# Substitutions in a minibinder against a DUF3846 protein

The target is a DUF3846 domain-containing protein from Oscillospiraceae.

Target sequence: MSQWKITKLVLSLRRENKRPGETASIHQTYKEAEITPALLEDMRSLLLQGKITRVEIDNETEYIGMSIFIEGQKSQIGIVDEMNEVVYYYSNGSQSQKPVDIGSSTFEEWMICNQPETMLSILSKFIESGERLDTVLWESEEV

Starting binder sequence: MSKEKFKFRLTSPKSGQEYLVEITIRKSNKKRYIVRARIYNIDEGEYFTLSFPYIRGREEAIEQAFALIEDFIN

Predicted complex (target, then binder):
Amino acid sequence: MSQWKITKLVLSLRRENKRPGETASIHQTYKEAEITPALLEDMRSLLLQGKITRVEIDNETEYIGMSIFIEGQKSQIGIVDEMNEVVYYYSNGSQSQKPVDIGSSTFEEWMICNQPETMLSILSKFIESGERLDTVLWESEEV
Amino acid sequence: MSKEKFKFRLTSPKSGQEYLVEITIRKSNKKRYIVRARIYNIDEGEYFTLSFPYIRGREEAIEQAFALIEDFIN
Repeated sequence: MSQWKITKLVLSLRRENKRPGETASIHQTYKEAEITPALLEDMRSLLLQGKITRVEIDNETEYIGMSIFIEGQKSQIGIVDEMNEVVYYYSNGSQSQKPVDIGSSTFEEWMICNQPETMLSILSKFIESGERLDTVLWESEEV
Repeated sequence: MSKEKFKFRLTSPKSGQEYLVEITIRKSNKKRYIVRARIYNIDEGEYFTLSFPYIRGREEAIEQAFALIEDFIN
């Protein structure tokens, strides 16, 4: 019986008191041994405080990863499954292709999660099991 | 299936650290471009992956990828 585990984590934090020439974010990277329950609790706290702008999570054994772009109450969530050559996107159920910016990235409005608690639930489910939260809509694309 | 790879070296003007970057651009079956960047920090011997789940055009995909890479390495 295989067990799901995350092997890499990247947290991008919004820079406070940004000076000219500085980037918008500070990036923190963690290897498998550093991804502890304490770290994940700290990450959840930072997410609730609105201090995280991006999360990258990888399971390099299964070749599955999640990316979340975050700004304010908005987020965009994607899961890349390299072995099956499929990308999954959270869908809010609209079919609006109107552009929406999160940080310096542009997405279509239908991809936008406007409820932080939903984003956190999606994140928690993926960390726990590598599965998509089944109470929300997902769109898939072959790549 | 459209798939392109670009490999190049970047030096951070802020830190002086050097990176090897591999950008993969794929066109999905729904005509979106999906960009992934694998960024290898030569000085520290580690790599990271950045993913871009929606890009309307090829030039826009490349521009957004470079902007995110520059933000990440600086």

All structures and effects on binding described here come from computational prediction, not from laboratory measurement.

## R32Y, S51E and P53I

The starting binder serves as the initial reference. Its R32, in strand 3, forms salt bridges with target E108 and E141. In strand 4, S51 and P53 make backbone hydrogen bonds to target R54 and Y89 respectively, and P53 rests against target F69, Q76 and F107.

Replacing all three gives a variant that is far inferior by the score. It has no reliably predicted binding mode, so the responsible substitution cannot be identified.

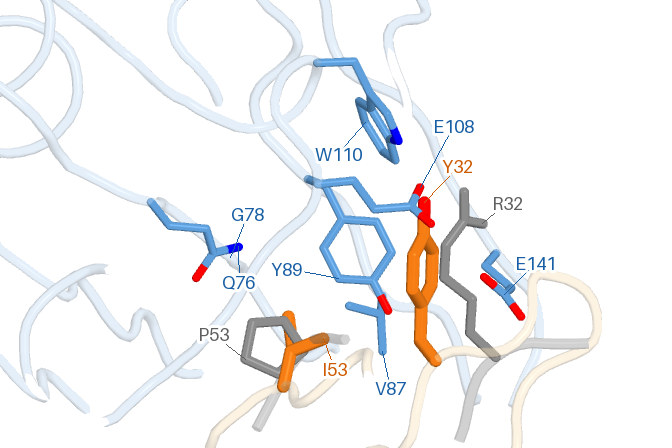
R32Y and P53I near target Y89, E108 and E141, with old side chains in gray, new ones in orange and target residues in blue. Only one of the repeated predictions is pictured each time, with dashes for its possible hydrogen bonds; the text goes by what most predictions agree on, which may be fewer bonds.

## R32H

Here the binder's R32 changes alone, exchanging the arginine that bridges target E108 and E141 for a shorter, mostly neutral histidine.

The variant is superior by the score and becomes the reference. H32 only grazes the two glutamates, but binder R36 gains a salt bridge with target D58, and binder Y47 and F48 reach target E60 and Y30. The arginine's salt bridges are evidently dispensable, and a smaller residue may let the neighboring strand settle more closely.

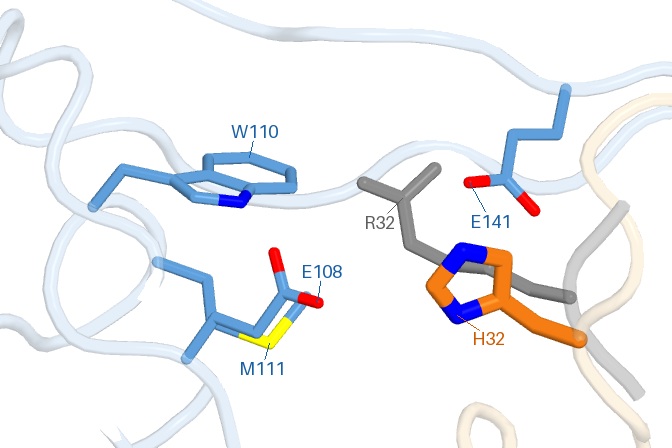
R32H beside target E108, W110, M111 and E141.

## D71S

D71, in the binder's helix, hydrogen-bonds to target T23 and H27. Serine keeps a polar group here but is shorter and uncharged.

By the score, this variant is far inferior, and its placement on the target is uncertain. The carboxylate probably anchors the helix, accepting hydrogen bonds with a reach that one hydroxyl cannot match.

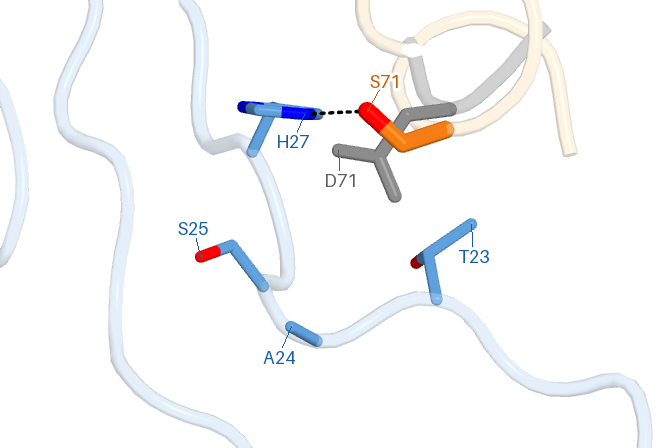
D71S with target T23, A24, S25 and H27.

## I34L, T49I and L50D

Binder I34, in strand 3, touches target V143. In strand 4, T49 lies loosely near target E56 and D58, while L50 contacts target V10 and E56.

The combination is far inferior by the score. The binder shifts, with L34 still at V143, I49 against target R54, and D50 making a backbone hydrogen bond to target S67. D50 also lies close to the like charge of target E56, and binder R36 loses its bridge to target D58. Repulsion is a plausible contributor, though three changes confound the reading.

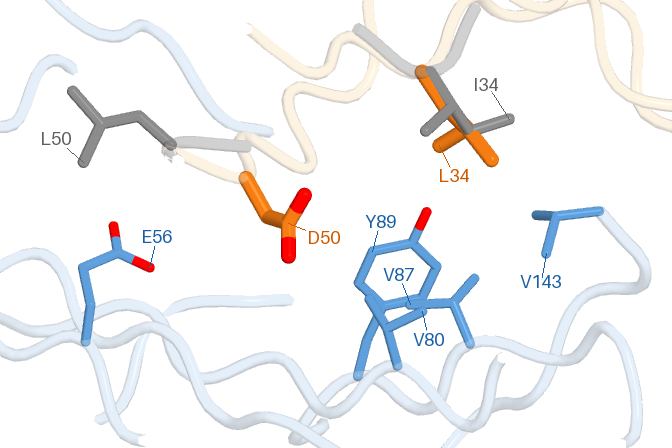
L50D and I34L near target E56, V87 and V143, with the old binder laid onto the new pose.

## I34L, R36I and E46K

Besides changing I34 next to target V143, this variant replaces two charged binder residues. R36, in strand 3, pairs with target D58 and E82, and E46, in strand 4, pairs with target K8 and touches K31.

It proves far inferior by the score, with no dependable pose. Removing one complementary charge and reversing another could explain this, but neither change is isolated.

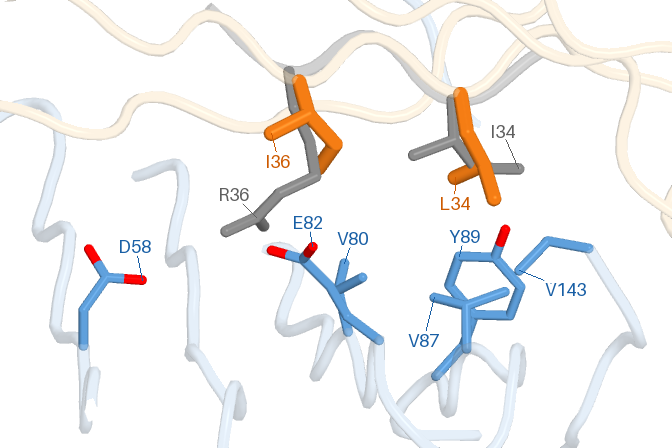
R36I and I34L near target D58, E82 and V143, with the variant laid onto the reference pose.

## E46S, F48D and F72T

Binder E46 is the salt-bridge partner of target K8. Nearby in strand 4, F48 covers target K8, V10, T29 and Y30, while the helix residue F72 lies against target H27 and T29.

The variant is far inferior by the score, and the model cannot place it with confidence. Two aromatic rings and a salt bridge disappear together, probably leaving this face of the target's sheet poorly covered.

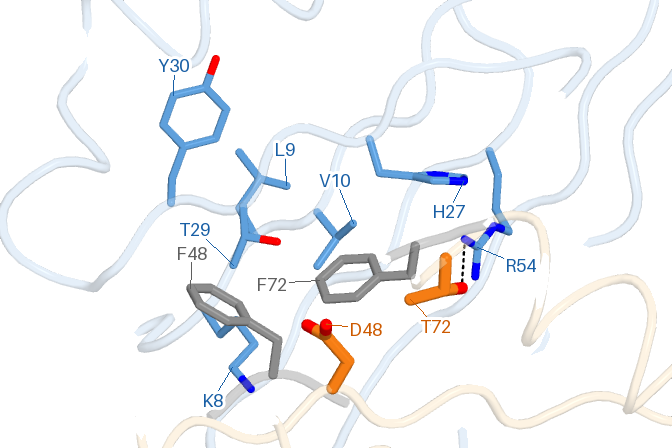
F48D and F72T with target K8, V10, H27, T29 and Y30.

## P53Y

The binder's P53 sits against target S67 and F69, and its backbone hydrogen-bonds to target Y89.

Tyrosine here is far inferior by the score and yields no trustworthy complex. Its large, rigid ring and polar tip may be hard to accommodate among the target's own aromatic side chains.

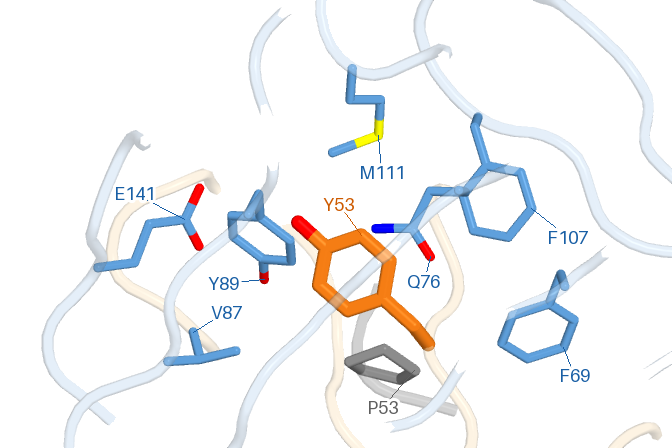
P53Y near target F69, Y89 and F107, with the variant laid onto the reference pose.

## L50D

This substitution is now made alone, at the binder leucine that contacts target V10 and E56.

Once more the result is far inferior by the score, this time without a credible pose. Aspartate at 50 is therefore enough to undermine the prediction, presumably because it removes nonpolar contact with the valine and brings negative charge toward the glutamate.

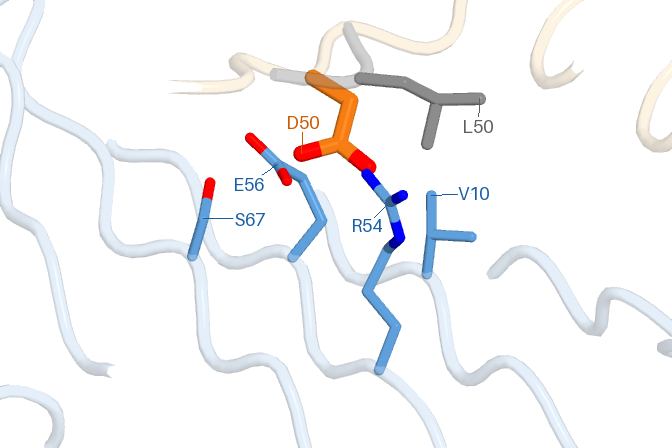
L50D near target V10, R54 and E56, with the variant laid onto the reference pose.

## S28G

S28, in the binder's strand 2, hydrogen-bonds to target E141. Glycine removes the side chain altogether.

The variant is superior by the score and is carried forward. G28 has little direct contact, but binder K30 gains a salt bridge with target E139 and backbone-mediated hydrogen bonds with S140 and E141. A few contacts fade, including that of binder M1 with target V143. Glycine may let the adjoining loop align better with the target's C-terminal strand.

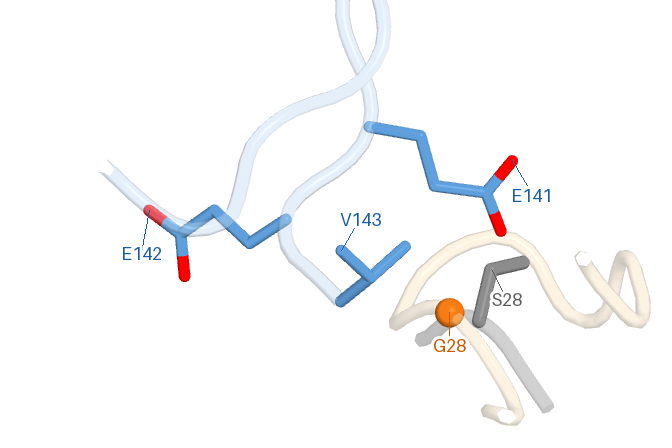
S28G beside target E141, E142 and V143.

## K27G, Y47F and F48K

Binder K27, in strand 2, only brushes target V143. Y47 hydrogen-bonds through its backbone to target K8, and F48 lies across target K8, V10, T29 and Y30.

Together the substitutions are far inferior by the score, leaving the binding mode unresolved. F48K is a reasonable suspect, since it puts a positive charge beside a target lysine in place of a broad ring, but the other changes may contribute.

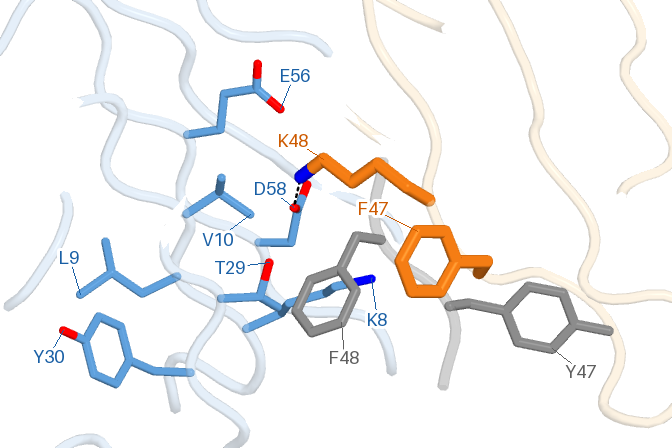
F48K and Y47F with target K8, V10, T29 and Y30.

## L50F

In the current reference, binder L50 makes only faint contact with target V10, R54 and E56. Phenylalanine offers a larger nonpolar surface.

By the score, the variant is inferior. F50 does engage all three residues, but binder N29 loses its backbone pairing with target E142, and binder K30 loses its bridge to target E139. A closer local fit may come at the expense of the interface's other end.

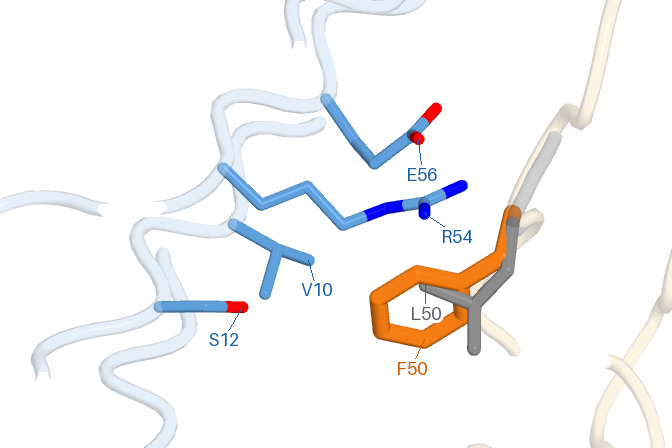
L50F among target V10, S12, R54 and E56.

## I34V, F48Y and L50F

L50F returns at the loosely filled site by target V10, R54 and E56, with two companions. Binder I34, which touches target V87 and V143, is shortened, and F48, over target K8, V10, T29 and Y30, gains a hydroxyl.

This variant is superior by the score, and all three substitutions enter the reference. V34 adds contact with target V80, Y48 keeps the same four partners, and F50 engages its three neighbors, although binder H32 loses touch with target E108 and M111. Because L50F alone is unfavorable, one or both companions appear to matter, perhaps by helping the binder accommodate the ring.

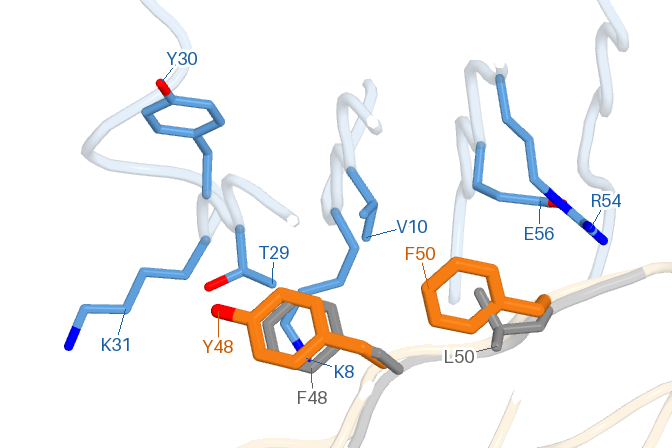
F48Y and L50F with target K8, V10, T29, Y30, R54 and E56.

## G28T

Binder G28 has only glancing contact with target E141, E142 and V143. Threonine restores a hydroxyl at this position.

The two designs are about equal by the score, so glycine stays. T28 hydrogen-bonds to target E141, while binder K30 loses its hydrogen bonds with target S140 and E141. The exchange seems to balance, suggesting that glycine is not essential here.

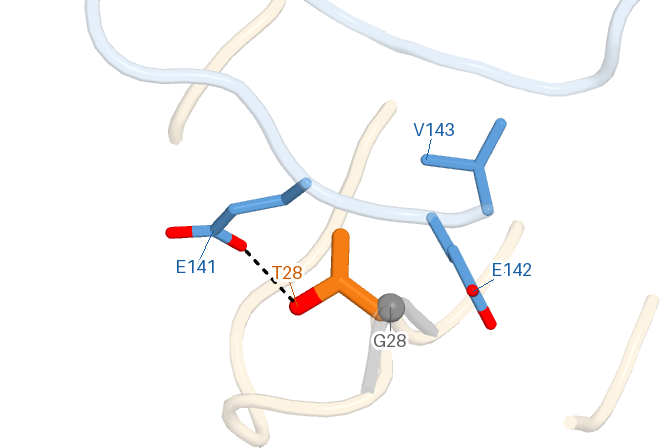
G28T beside target E141, E142 and V143.

## T49P

T49, in the binder's strand 4, scarcely reaches target E56 and D58. Proline would restrict its backbone and remove an amide hydrogen.

The score is essentially unchanged, and threonine is retained. P49 contacts target K8 and D58. Elsewhere, binder R56 gains a salt bridge with target E108, and binder D71 loses a hydrogen bond to the backbone of target S25. Proline often disrupts strands, so its tolerance here suggests that this amide contributes little.

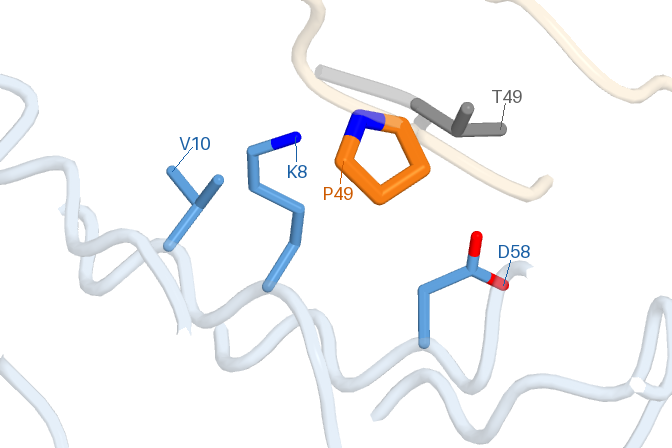
T49P with target K8, V10 and D58.

## M1L, E46K and L68Y

The binder's N-terminal M1 touches target E142 and V143, E46 forms salt bridges with target K8 and K31, and the helix residue L68 lies loosely near target H27 and R54.

The variant is far inferior by the score. L1 keeps only V143, Y68 meets H27, and K46 contacts target T29 with both salt bridges gone. Binder Y48 also loses target K8. Charge reversal beside two lysines is a likely cause, consistent with the earlier variant containing E46K, though it is never tested alone.

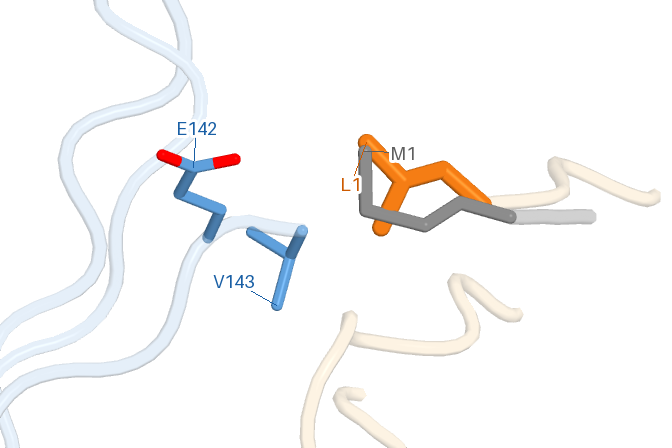
M1L beside target E142 and V143.

## M1F, L68T and F72Y

These substitutions affect both ends of the binder: M1 at target E142 and V143, L68 near target H27 and R54, and F72 against target H27 and T29.

Again the design is far inferior by the score. F1 finds no steady partner, T68 only skims R54, and Y72 retains H27 alone. Binder D71 loses its hydrogen bonds to the backbone of target A24 and S25, so a disturbed helix anchor may account for part of the decline.

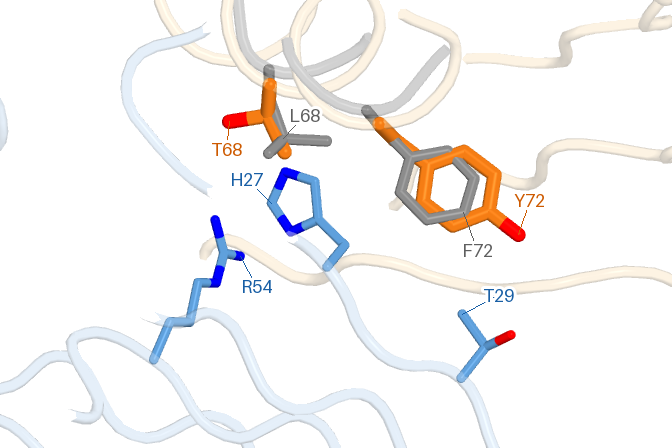
F72Y and L68T with target H27, T29 and R54.

## Y48W, F52L and P53L

All three positions lie in the binder's strand 4. Y48 covers target K8, V10, T29 and Y30, and F52 touches target R54 and F69. P53 contacts target F69 and G78, with a backbone hydrogen bond to Y89.

The variant is superior by the score and becomes the reference. W48 extends its coverage to target K31, L52 keeps F69, and L53 nestles against F69, G78 and Y89. Binder Y54 gains target W110, while binder V34 loses target V80 and V143. The broader indole may cover more surface, and leucine may adapt at 53 where tyrosine could not, but the credit belongs to the set.

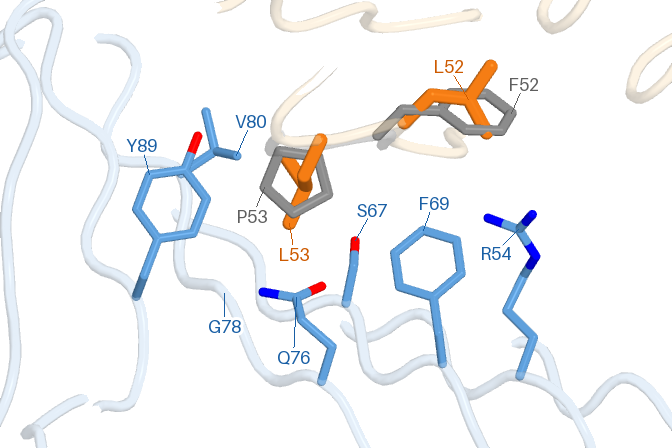
P53L and F52L with target R54, F69, G78 and Y89.

## H32R, Y47R and T49V

Binder H32 now hydrogen-bonds to target E141 through both backbone and side chain. Y47 makes its backbone bond to target K8, and T49 remains marginally in contact with target E56 and D58.

By the score, the variant is far inferior. R32 forms salt bridges with target E108 and E141, R47 adds one with target E60, and V49 stays peripheral. However, binder K30 and K31 lose hydrogen bonds to target S140 and E141, and binder W48 loses target K31. The new ion pairs apparently fail to compensate, in keeping with the earlier preference for histidine at 32.

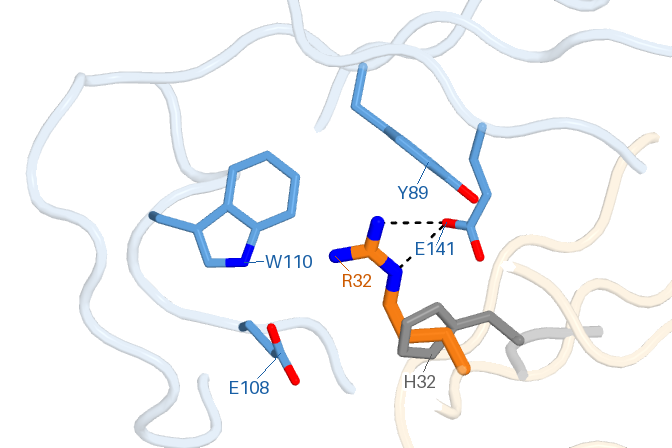
H32R with target Y89, E108, W110 and E141.

## K31G, Y47R and L53M

Binder K31, in strand 3, and Y47 use their backbones to bond with target E141 and K8 respectively. L53 contacts target F69, G78 and Y89.

This variant is roughly level with the reference by the score and is not adopted. G31 and R47 preserve both backbone bonds, while M53 trades target F69 for Q76. The side chains at 31 and 47 thus seem replaceable, which also makes Y47R a less likely sole cause of the preceding decline.

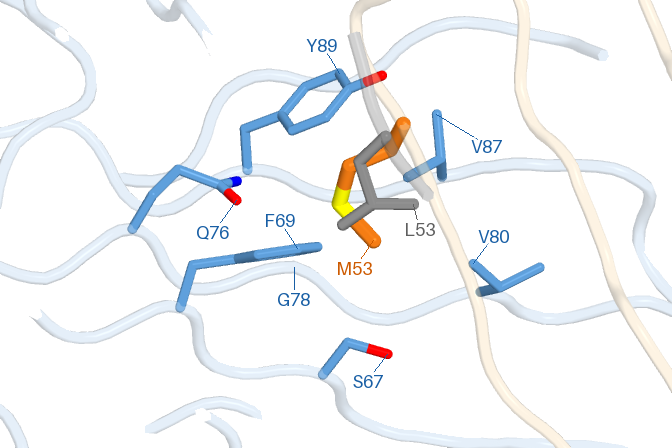
L53M among target F69, Q76, G78 and Y89.

## What the predictions favor

The best design carries S28G, R32H, I34V, F48W, L50F, F52L and P53L. It is far superior to the starting binder by the score, and its interface is predicted with confidence.

Final binder sequence: MSKEKFKFRLTSPKSGQEYLVEITIRKGNKKHYVVRARIYNIDEGEYWTFSLLYIRGREEAIEQAFALIEDFIN

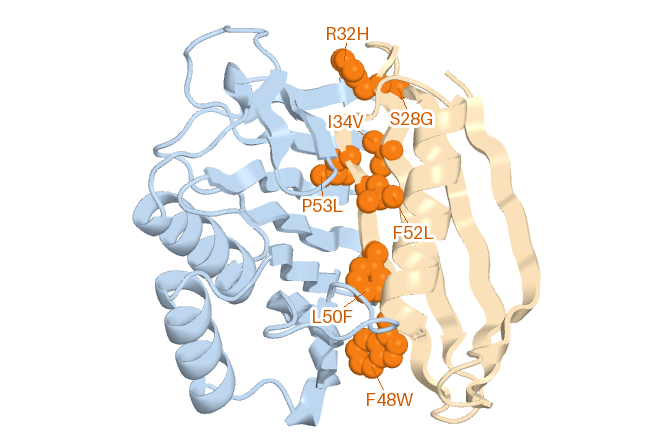
The final complex, with the target in pale blue, the binder in pale orange and side chains that differ from the start as orange spheres.

The predictions favor a binder whose strand 4 lies along the target's sheet, held by backbone hydrogen bonds from positions 47 and 51 and by nonpolar side chains. Position 48 suits an aromatic ring over target K8, V10, T29 and Y30. Position 50 suits a hydrophobic residue near target V10, with phenylalanine favored only alongside other changes. Position 53 accepts leucine or methionine by target G78 and Y89. In the best design, binder L52 also covers target F69, and Y54 lies against target F107, W110 and M111.

Polar contacts frame this center. Binder D71 bonds to the target's A24, S25 and H27, supported by the ring of F72. The best designs keep an acid at 46 facing target K8 and K31, and arginine at 36 facing target D58 and E82. Binder residues 29 to 32 follow the target's C-terminal strand largely through backbone hydrogen bonds, with histidine preferred to arginine at 32.

The clearest substitutions to avoid are aspartate at 50, tyrosine at 53 and serine at 71. Charged residues at 48 and lysine at 46 also appear only in poorly ranked variants, though always with other changes. Added salt bridges or contacts are no guarantee of better predicted binding, especially when they come at the cost of backbone pairing.